# Substitutions in a nanobody designed against an RNase P protein

## The starting design

The starting design was a nanobody (VHH) modelled against the edge of a strand and the neighbouring loops of the ribonuclease P protein component from Actinomycetes. All structures and binding outcomes here were predicted by computer, and none came from an assay. Numbering is sequential along each chain, with no antibody scheme applied.

Target sequence: MLLPRVNRLRSSDEIREVVNKGKRISSKLATLHYLPAETNRFAIVVSKAVGGAVVRNQVKRRLRAVLSGQTTHSPSISGVVRVRPGANRMSYQQVDSQIVEILEQIR

Starting nanobody: DVQLQASGGGSVQAGGSLRLSCVASQNIFRFYTMGWYRQVPGSQRERVALIFRDVTSYAGSVEGRFTISRDNAKNSIYLQMNNLKPEDSAVYYCRAISDRDYWGQGTQVTVSS

Co-folded model of the target and the binder:
Amino acid sequence: MLLPRVNRLRSSDEIREVVNKGKRISSKLATLHYLPAETNRFAIVVSKAVGGAVVRNQVKRRLRAVLSGQTTHSPSISGVVRVRPGANRMSYQQVDSQIVEILEQIR
Amino acid sequence: DVQLQASGGGSVQAGGSLRLSCVASQNIFRFYTMGWYRQVPGSQRERVALIFRDVTSYAGSVEGRFTISRDNAKNSIYLQMNNLKPEDSAVYYCRAISDRDYWGQGTQVTVSS
Repeated sequence: MLLPRVNRLRSSDEIREVVNKGKRISSKLATLHYLPAETNRFAIVVSKAVGGAVVRNQVKRRLRAVLSGQTTHSPSISGVVRVRPGANRMSYQQVDSQIVEILEQIR
Repeated sequence: DVQLQASGGGSVQAGGSLRLSCVASQNIFRFYTMGWYRQVPGSQRERVALIFRDVTSYAGSVEGRFTISRDNAKNSIYLQMNNLKPEDSAVYYCRAISDRDYWGQGTQVTVSS
């Protein structure tokens, strides 16, 4: 099934601003940086330590799917999810629970 | 439904200060990003400041002069406007941002030279 497209935070300047000025929340999987925004937009930053380009893109795809499912009653933020090594070995359910854990900290 | 009531507008000379208030009908600050917007006739509403819990952001034209804040006990957000300029004259609106948008009624701010 094709994933719905989630609003993406795309420019390097916007990503840098969220990382530098945003509040930080961490889990085992990742660190979320966020600022208040008019719409939910997310960027996913995967370190080279996670793997090669194919592996990193697979991790990004999984995280986008999880983030798109977490929209109900969420506050509107711009967020940057920075991913730790090991995320490429997590199941969809493990990624979902980690993202839910992070989002519950801002709810 | 959430209802928002904005107040505190008025007339002030350039360099002066005003404090706007927005009272919500229920405790919403855990769930919604809140904001202040302003509009001059003939233009779209422009974002002035946003707040969610203790995290804030500002339009560049007001950064350093305006401060958005909240008081959870009073179900209120505020906009402290310092060093006001004639170009800050506008109708100011508060907003609760989610998949549903809630807007307060506007409050007029007029800054004279």

The nanobody's Thr33 (CDR1) and Leu50, Val55 and Ser57 (CDR2) surrounded the target's Pro36, while its Phe52 lay against the target's Pro75 and Ile106. Its framework residues Tyr37 and Arg47, with Arg95 and Ile97 of CDR3, gathered around the target's Glu38. Each candidate carried substitutions in the nanobody and was compared with the template, the best design up to that point.

## R53N

Arg53 in CDR2 packed against the target's Arg107 and hydrogen-bonded to the backbone of both that residue and Ile106. With asparagine in its place, predicted affinity increased, and this candidate became the template. Asn53 kept only the bond to Ile106. Removing a positive charge from beside the target's arginine may have outweighed the lost contacts.

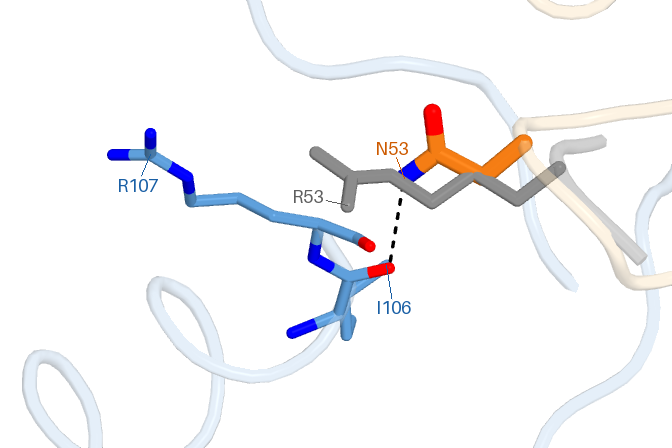
R53N beside the target's Ile106 and Arg107, with the old side chain in gray, the new one in orange and target residues in blue. These views use one predicted model apiece and draw its polar contacts as dashes; a bond that most other predictions lack is treated as absent in the text.

## D99S

Asp99 in CDR3 had no persistent contact with the target. The serine candidate scored level with the template and was not kept. Ser99 only grazed the target's Thr72, suggesting that this peripheral position contributed little in this pose.

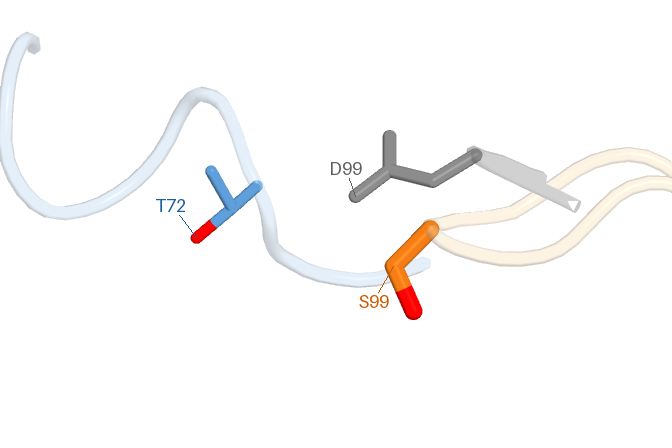
D99S and the target's Thr72.

## Y32F and S57D

Tyr32 in CDR1 brushed the target's Pro75, and Ser57 in CDR2 now touched its Pro36 only lightly. Replacing both left predicted affinity about unchanged, so the template stayed. Phe32 made no lasting contact, and Asp57 sat near the target's Glu17. The like charges carried no evident net cost, perhaps because they met at the rim of the interface.

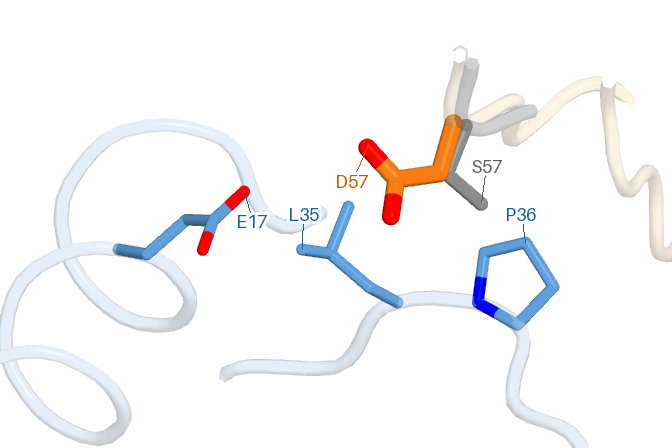
S57D with the target's Glu17, Leu35 and Pro36.

## D54Q and R95Y

Asp54 in CDR2 formed a salt bridge with the target's Lys23, and Arg95 in CDR3 formed another with its Glu38. By the model, the double substitution was far less likely to bind, and it was discarded. No reliable pose emerged. Losing both charge pairs was a plausible cause, although their separate effects could not be resolved.

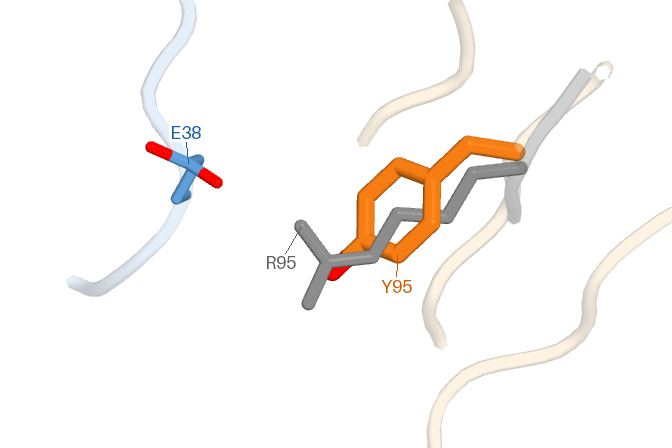
R95Y laid onto the template's pose, next to the target's Glu38.

## F52Y and D54Q

This candidate altered Phe52, which packed on the target's Pro75 and Ile106, together with Asp54, the partner of the target's Lys23. It scored far below the template. Tyr52 kept that packing and also reached the target's Arg107, but Gln54 made no stable contact. The nanobody's Thr33 also lost its hold on the target's Pro36 and Ser76. The missing salt bridge, the added hydroxyl or both could have been responsible.

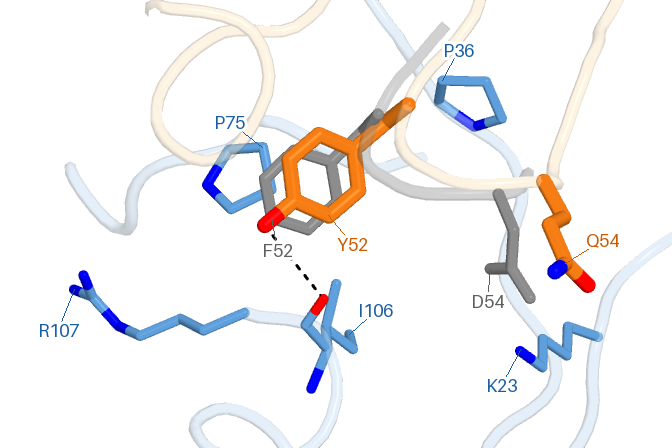
F52Y and D54Q with the target's Lys23, Pro36, Pro75, Ile106 and Arg107.

## T33H and F52N

Thr33 packed on the target's Pro36 and hydrogen-bonded to its Ser76 backbone, while Phe52 covered its Pro75 and Ile106. Predicted affinity decreased sharply when both were replaced, and the template was retained. The model could not place this candidate with confidence. Histidine may have crowded a small site, and asparagine offered little nonpolar surface, but neither was tested alone.

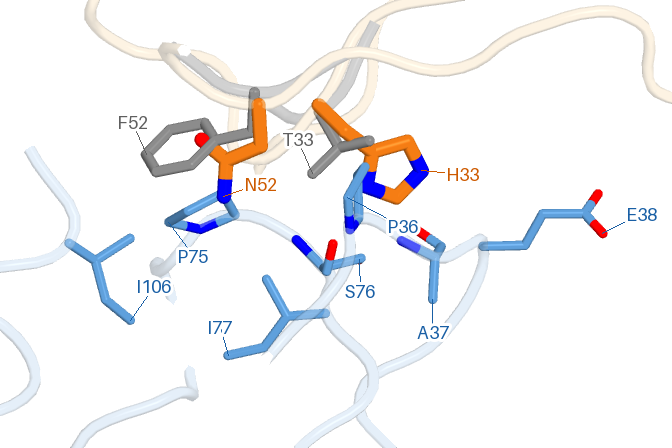
T33H and F52N laid onto the template's pose, with the target's Pro36, Ala37, Glu38, Pro75, Ser76, Ile77 and Ile106.

## R95L

Here Arg95, with its salt bridge to the target's Glu38, was the only residue replaced. The candidate scored below the template and was set aside. It docked differently, with Leu95 against the target's Lys23. A polar partner for Glu38 at this position therefore seemed to help orient the nanobody.

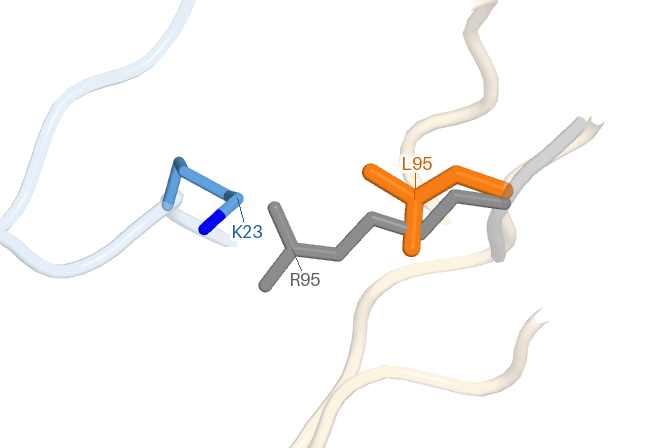
R95L and the target's Lys23, with the template nanobody laid onto the new pose.

## T33S

Serine removed one methyl group from Thr33, the CDR1 residue touching the target's Pro36 and Ser76. The model judged this candidate less likely to bind, and it was dropped. Ser33 merely skimmed the target's Pro36, Ala37, Pro75 and Ser76, without the hydrogen bond. The methyl probably both filled space and held the hydroxyl in position.

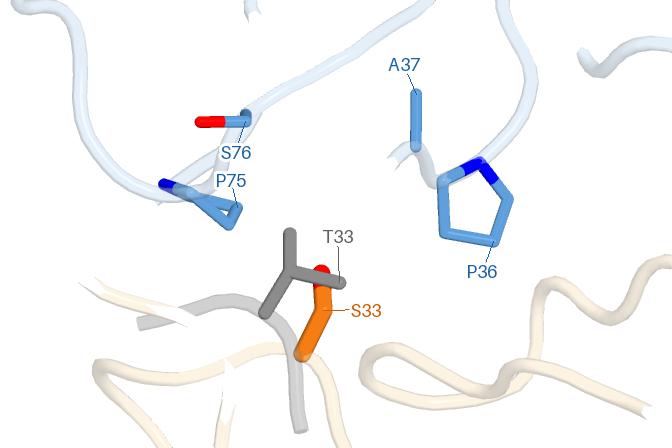
T33S among the target's Pro36, Ala37, Pro75 and Ser76.

## S57I and I97F

Ser57 lay at the edge of the target's Pro36, and Ile97 in CDR3 packed on its Glu38. The two larger hydrophobic replacements made no clear difference to predicted affinity and were not carried forward. Ile57 packed on the target's Leu35, and Phe97 on its Ala37 and Glu38. The nanobody's Thr33, however, lost its packing and hydrogen bond, so gains and losses may have cancelled.

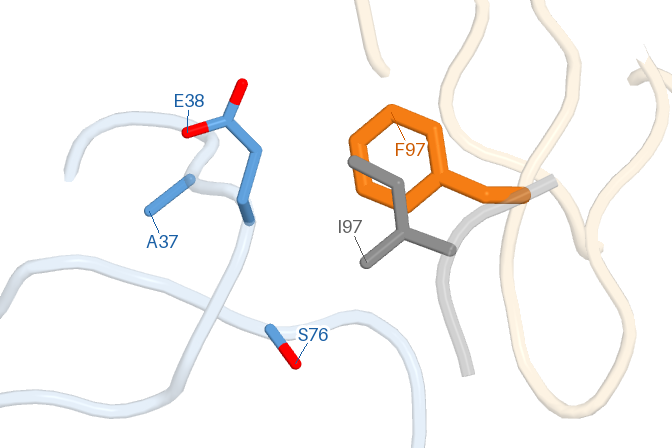
I97F with the target's Ala37, Glu38 and Ser76.

## F31V and I51F

Phe31 in CDR1 lightly touched the target's Ser74 and Pro75, as Ile51 in CDR2 did its Pro36. Predicted affinity decreased for this pair, leaving the template in place. Neither new residue held a contact. The nanobody's Phe52 and Ser57 gained contacts with the target's Pro36, while Thr33 lost those with Pro36 and Ser76. The effect may have been indirect, through a change in loop shape.

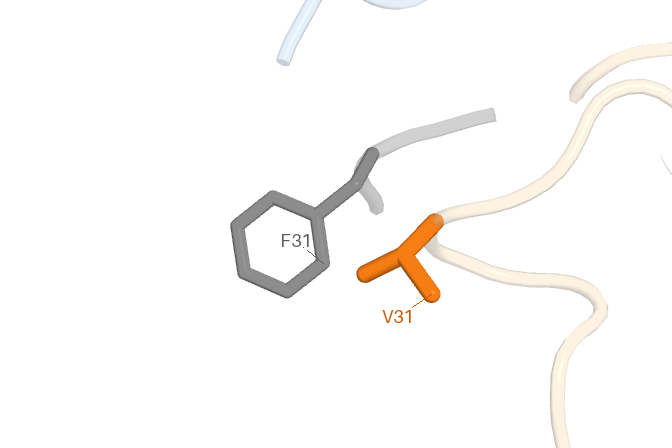
F31V, with no target residue near enough to be drawn.

## T33R and L50K

Thr33 touched the target's Pro36 and Ser76, and Leu50 in CDR2 packed on its Pro36 and Ala37. The candidate with both made basic scored far below the template and was rejected. It had no dependable pose. Long, charged side chains probably suited this close, largely nonpolar contact poorly, though either substitution could have dominated.

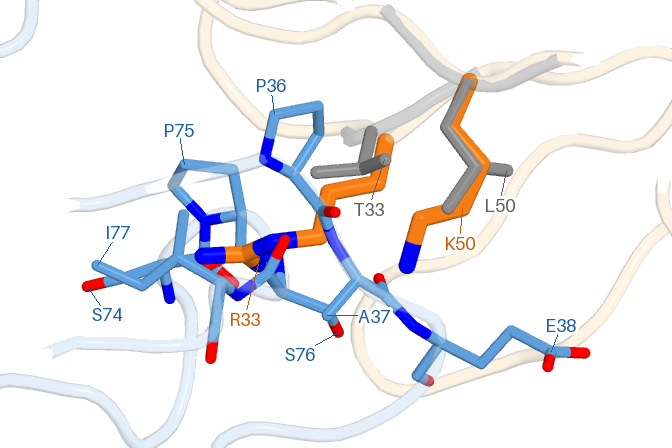
T33R and L50K laid onto the template's pose, with the target's Pro36, Ala37, Glu38, Ser74, Pro75, Ser76 and Ile77.

## F52R

Phe52, the aromatic ring on the target's Pro75 and Ile106, was changed to arginine. By the model, binding became less likely, and phenylalanine was kept. Arg52 packed on the target's Pro36, Pro75 and Arg107 and hydrogen-bonded to its Ile106 backbone. These contacts apparently did not make up for losing hydrophobic packing on Ile106 and bringing a positive charge near Arg107.

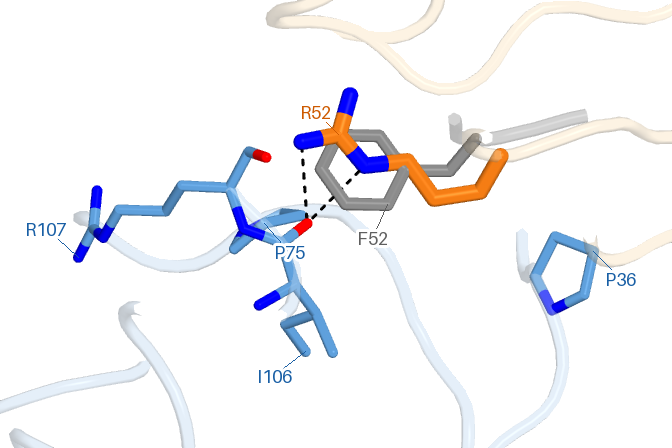
F52R with the target's Pro36, Pro75, Ile106 and Arg107.

## V55W

Val55 in CDR2 rested against the target's Lys23, Tyr34, Leu35 and Pro36. Tryptophan brought a large decrease in predicted affinity and was not adopted. The model found no convincing arrangement for the complex, most likely because the indole ring was too large for this space against the strands.

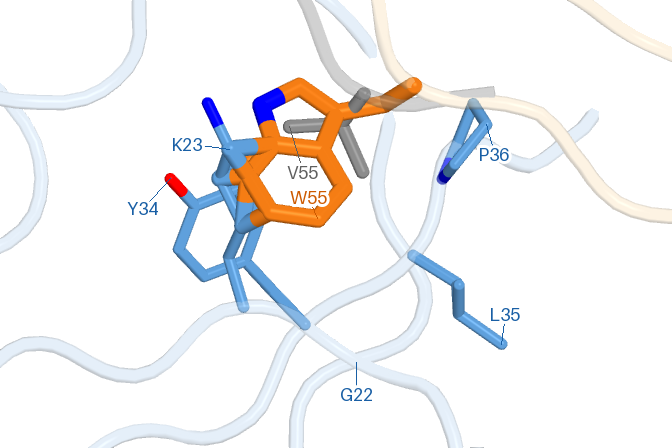
V55W with the target's Gly22, Lys23, Tyr34, Leu35 and Pro36.

## I97N

Ile97, which packed on the target's Glu38, was replaced by a polar residue of similar size. This candidate scored below the template, which stood. Asn97 hydrogen-bonded to the target's Ser76, and the nanobody's Asp99 gained packing and a hydrogen bond with the target's His73. The packing on Glu38 was lost, but the contacts alone did not explain the decline.

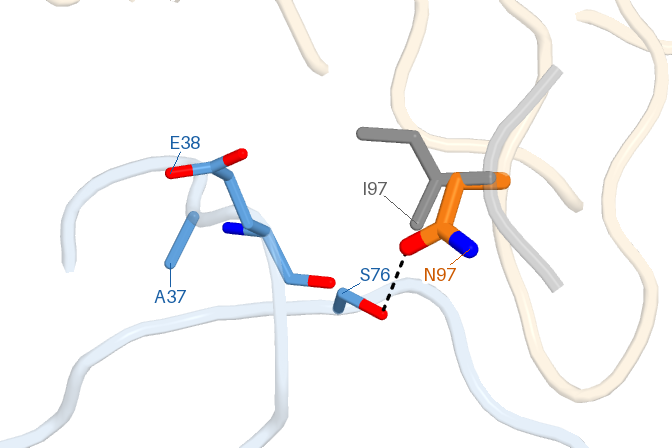
I97N near the target's Ala37, Glu38 and Ser76.

## V55L and I97S

This candidate combined substitutions at Val55, on the target's Lys23 and Tyr34 to Pro36, and at Ile97, on its Glu38. Predicted affinity increased, and the candidate became the new template.

Leu55 packed on the target's Lys23, Tyr34 and Pro36, and Phe52 gained contact with that proline. Ser97 hydrogen-bonded to the target's Ser76, including a backbone-to-backbone bond, and the backbone of the nanobody's Ser98 bonded to Ser76 too. At the target's Glu38, Tyr37 lost its hydrogen bond and Arg95 traded its salt bridge for a bond to the backbone. Serine's small size may have let CDR3 approach more closely than asparagine had, but the gain could not be assigned to either substitution alone.

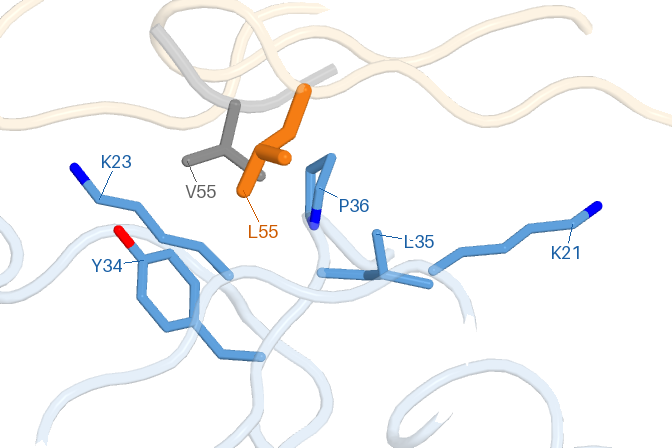
V55L with the target's Lys21, Lys23, Tyr34, Leu35 and Pro36.

## T33Y

In the new template, Thr33 packed on the target's Pro36 and Ser76 and hydrogen-bonded to the Ser76 backbone. With tyrosine there, the model rated binding far less likely, and threonine was retained. No trustworthy pose was obtained, consistent with a site too tight for an aromatic ring.

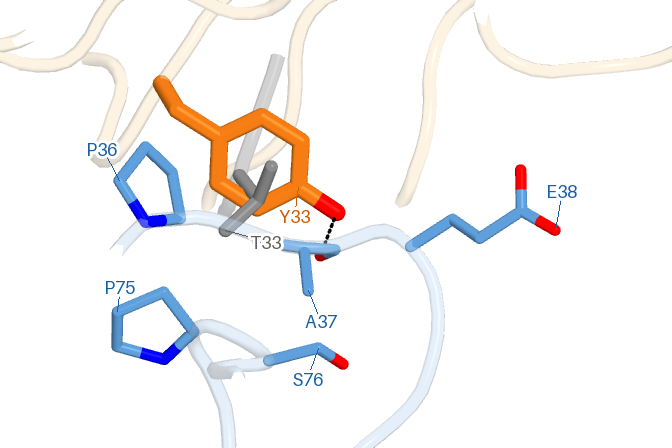
T33Y laid onto the template's pose, with the target's Pro36, Ala37, Glu38, Pro75 and Ser76.

## The final design

The best design carried R53N, V55L and I97S. It scored far above the starting nanobody, and its predicted interface was of moderate confidence.

Final nanobody: DVQLQASGGGSVQAGGSLRLSCVASQNIFRFYTMGWYRQVPGSQRERVALIFNDLTSYAGSVEGRFTISRDNAKNSIYLQMNNLKPEDSAVYYCRASSDRDYWGQGTQVTVSS

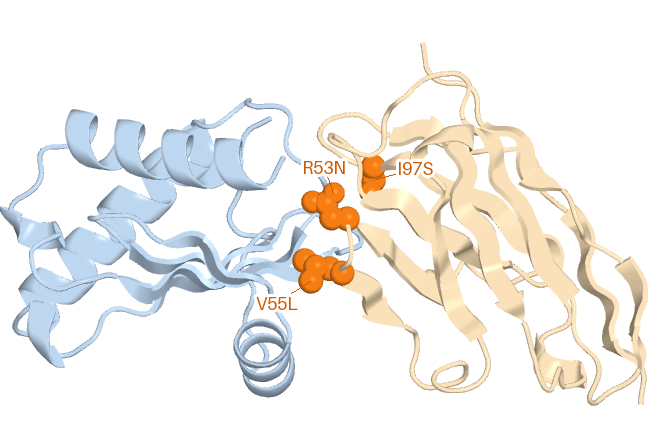
The final complex, with the target in pale blue, the nanobody in pale orange and the side chains that differ from the start as orange spheres.

## What the predictions favor against this target

The predictions favored closely fitted, uncharged side chains around the target's Pro36. On the nanobody, these were threonine at 33, leucine at 50, phenylalanine at 52 and a medium-sized aliphatic residue at 55. Phe52 also covered the target's Tyr34, Pro75 and Ile106. Position 33 appeared especially restrictive, since serine scored lower and every candidate with a larger residue there scored far lower.

Polar contacts flanked this core. The target's Ser76 was engaged by Thr33, Ser97 and the Ser98 backbone, and its His73 by Asp99. Its Glu38 was held by packing from Tyr37, a salt bridge from Arg47 and a bond from Arg95 to its backbone. Arginine was preferred to leucine at 95, although its own salt bridge proved dispensable. Asp54 was the cautious choice, because both candidates lacking it scored far lower, though each had a second substitution and its bridge to the target's Lys23 was absent from the final interface.

The predictions argued against bulky rings at nanobody positions 33 and 55, and against arginine at 52 or 53, near the target's Arg107. Added contacts alone were a poor guide, and the model favored designs that preserved the fit around the target's Pro36 and Ser76.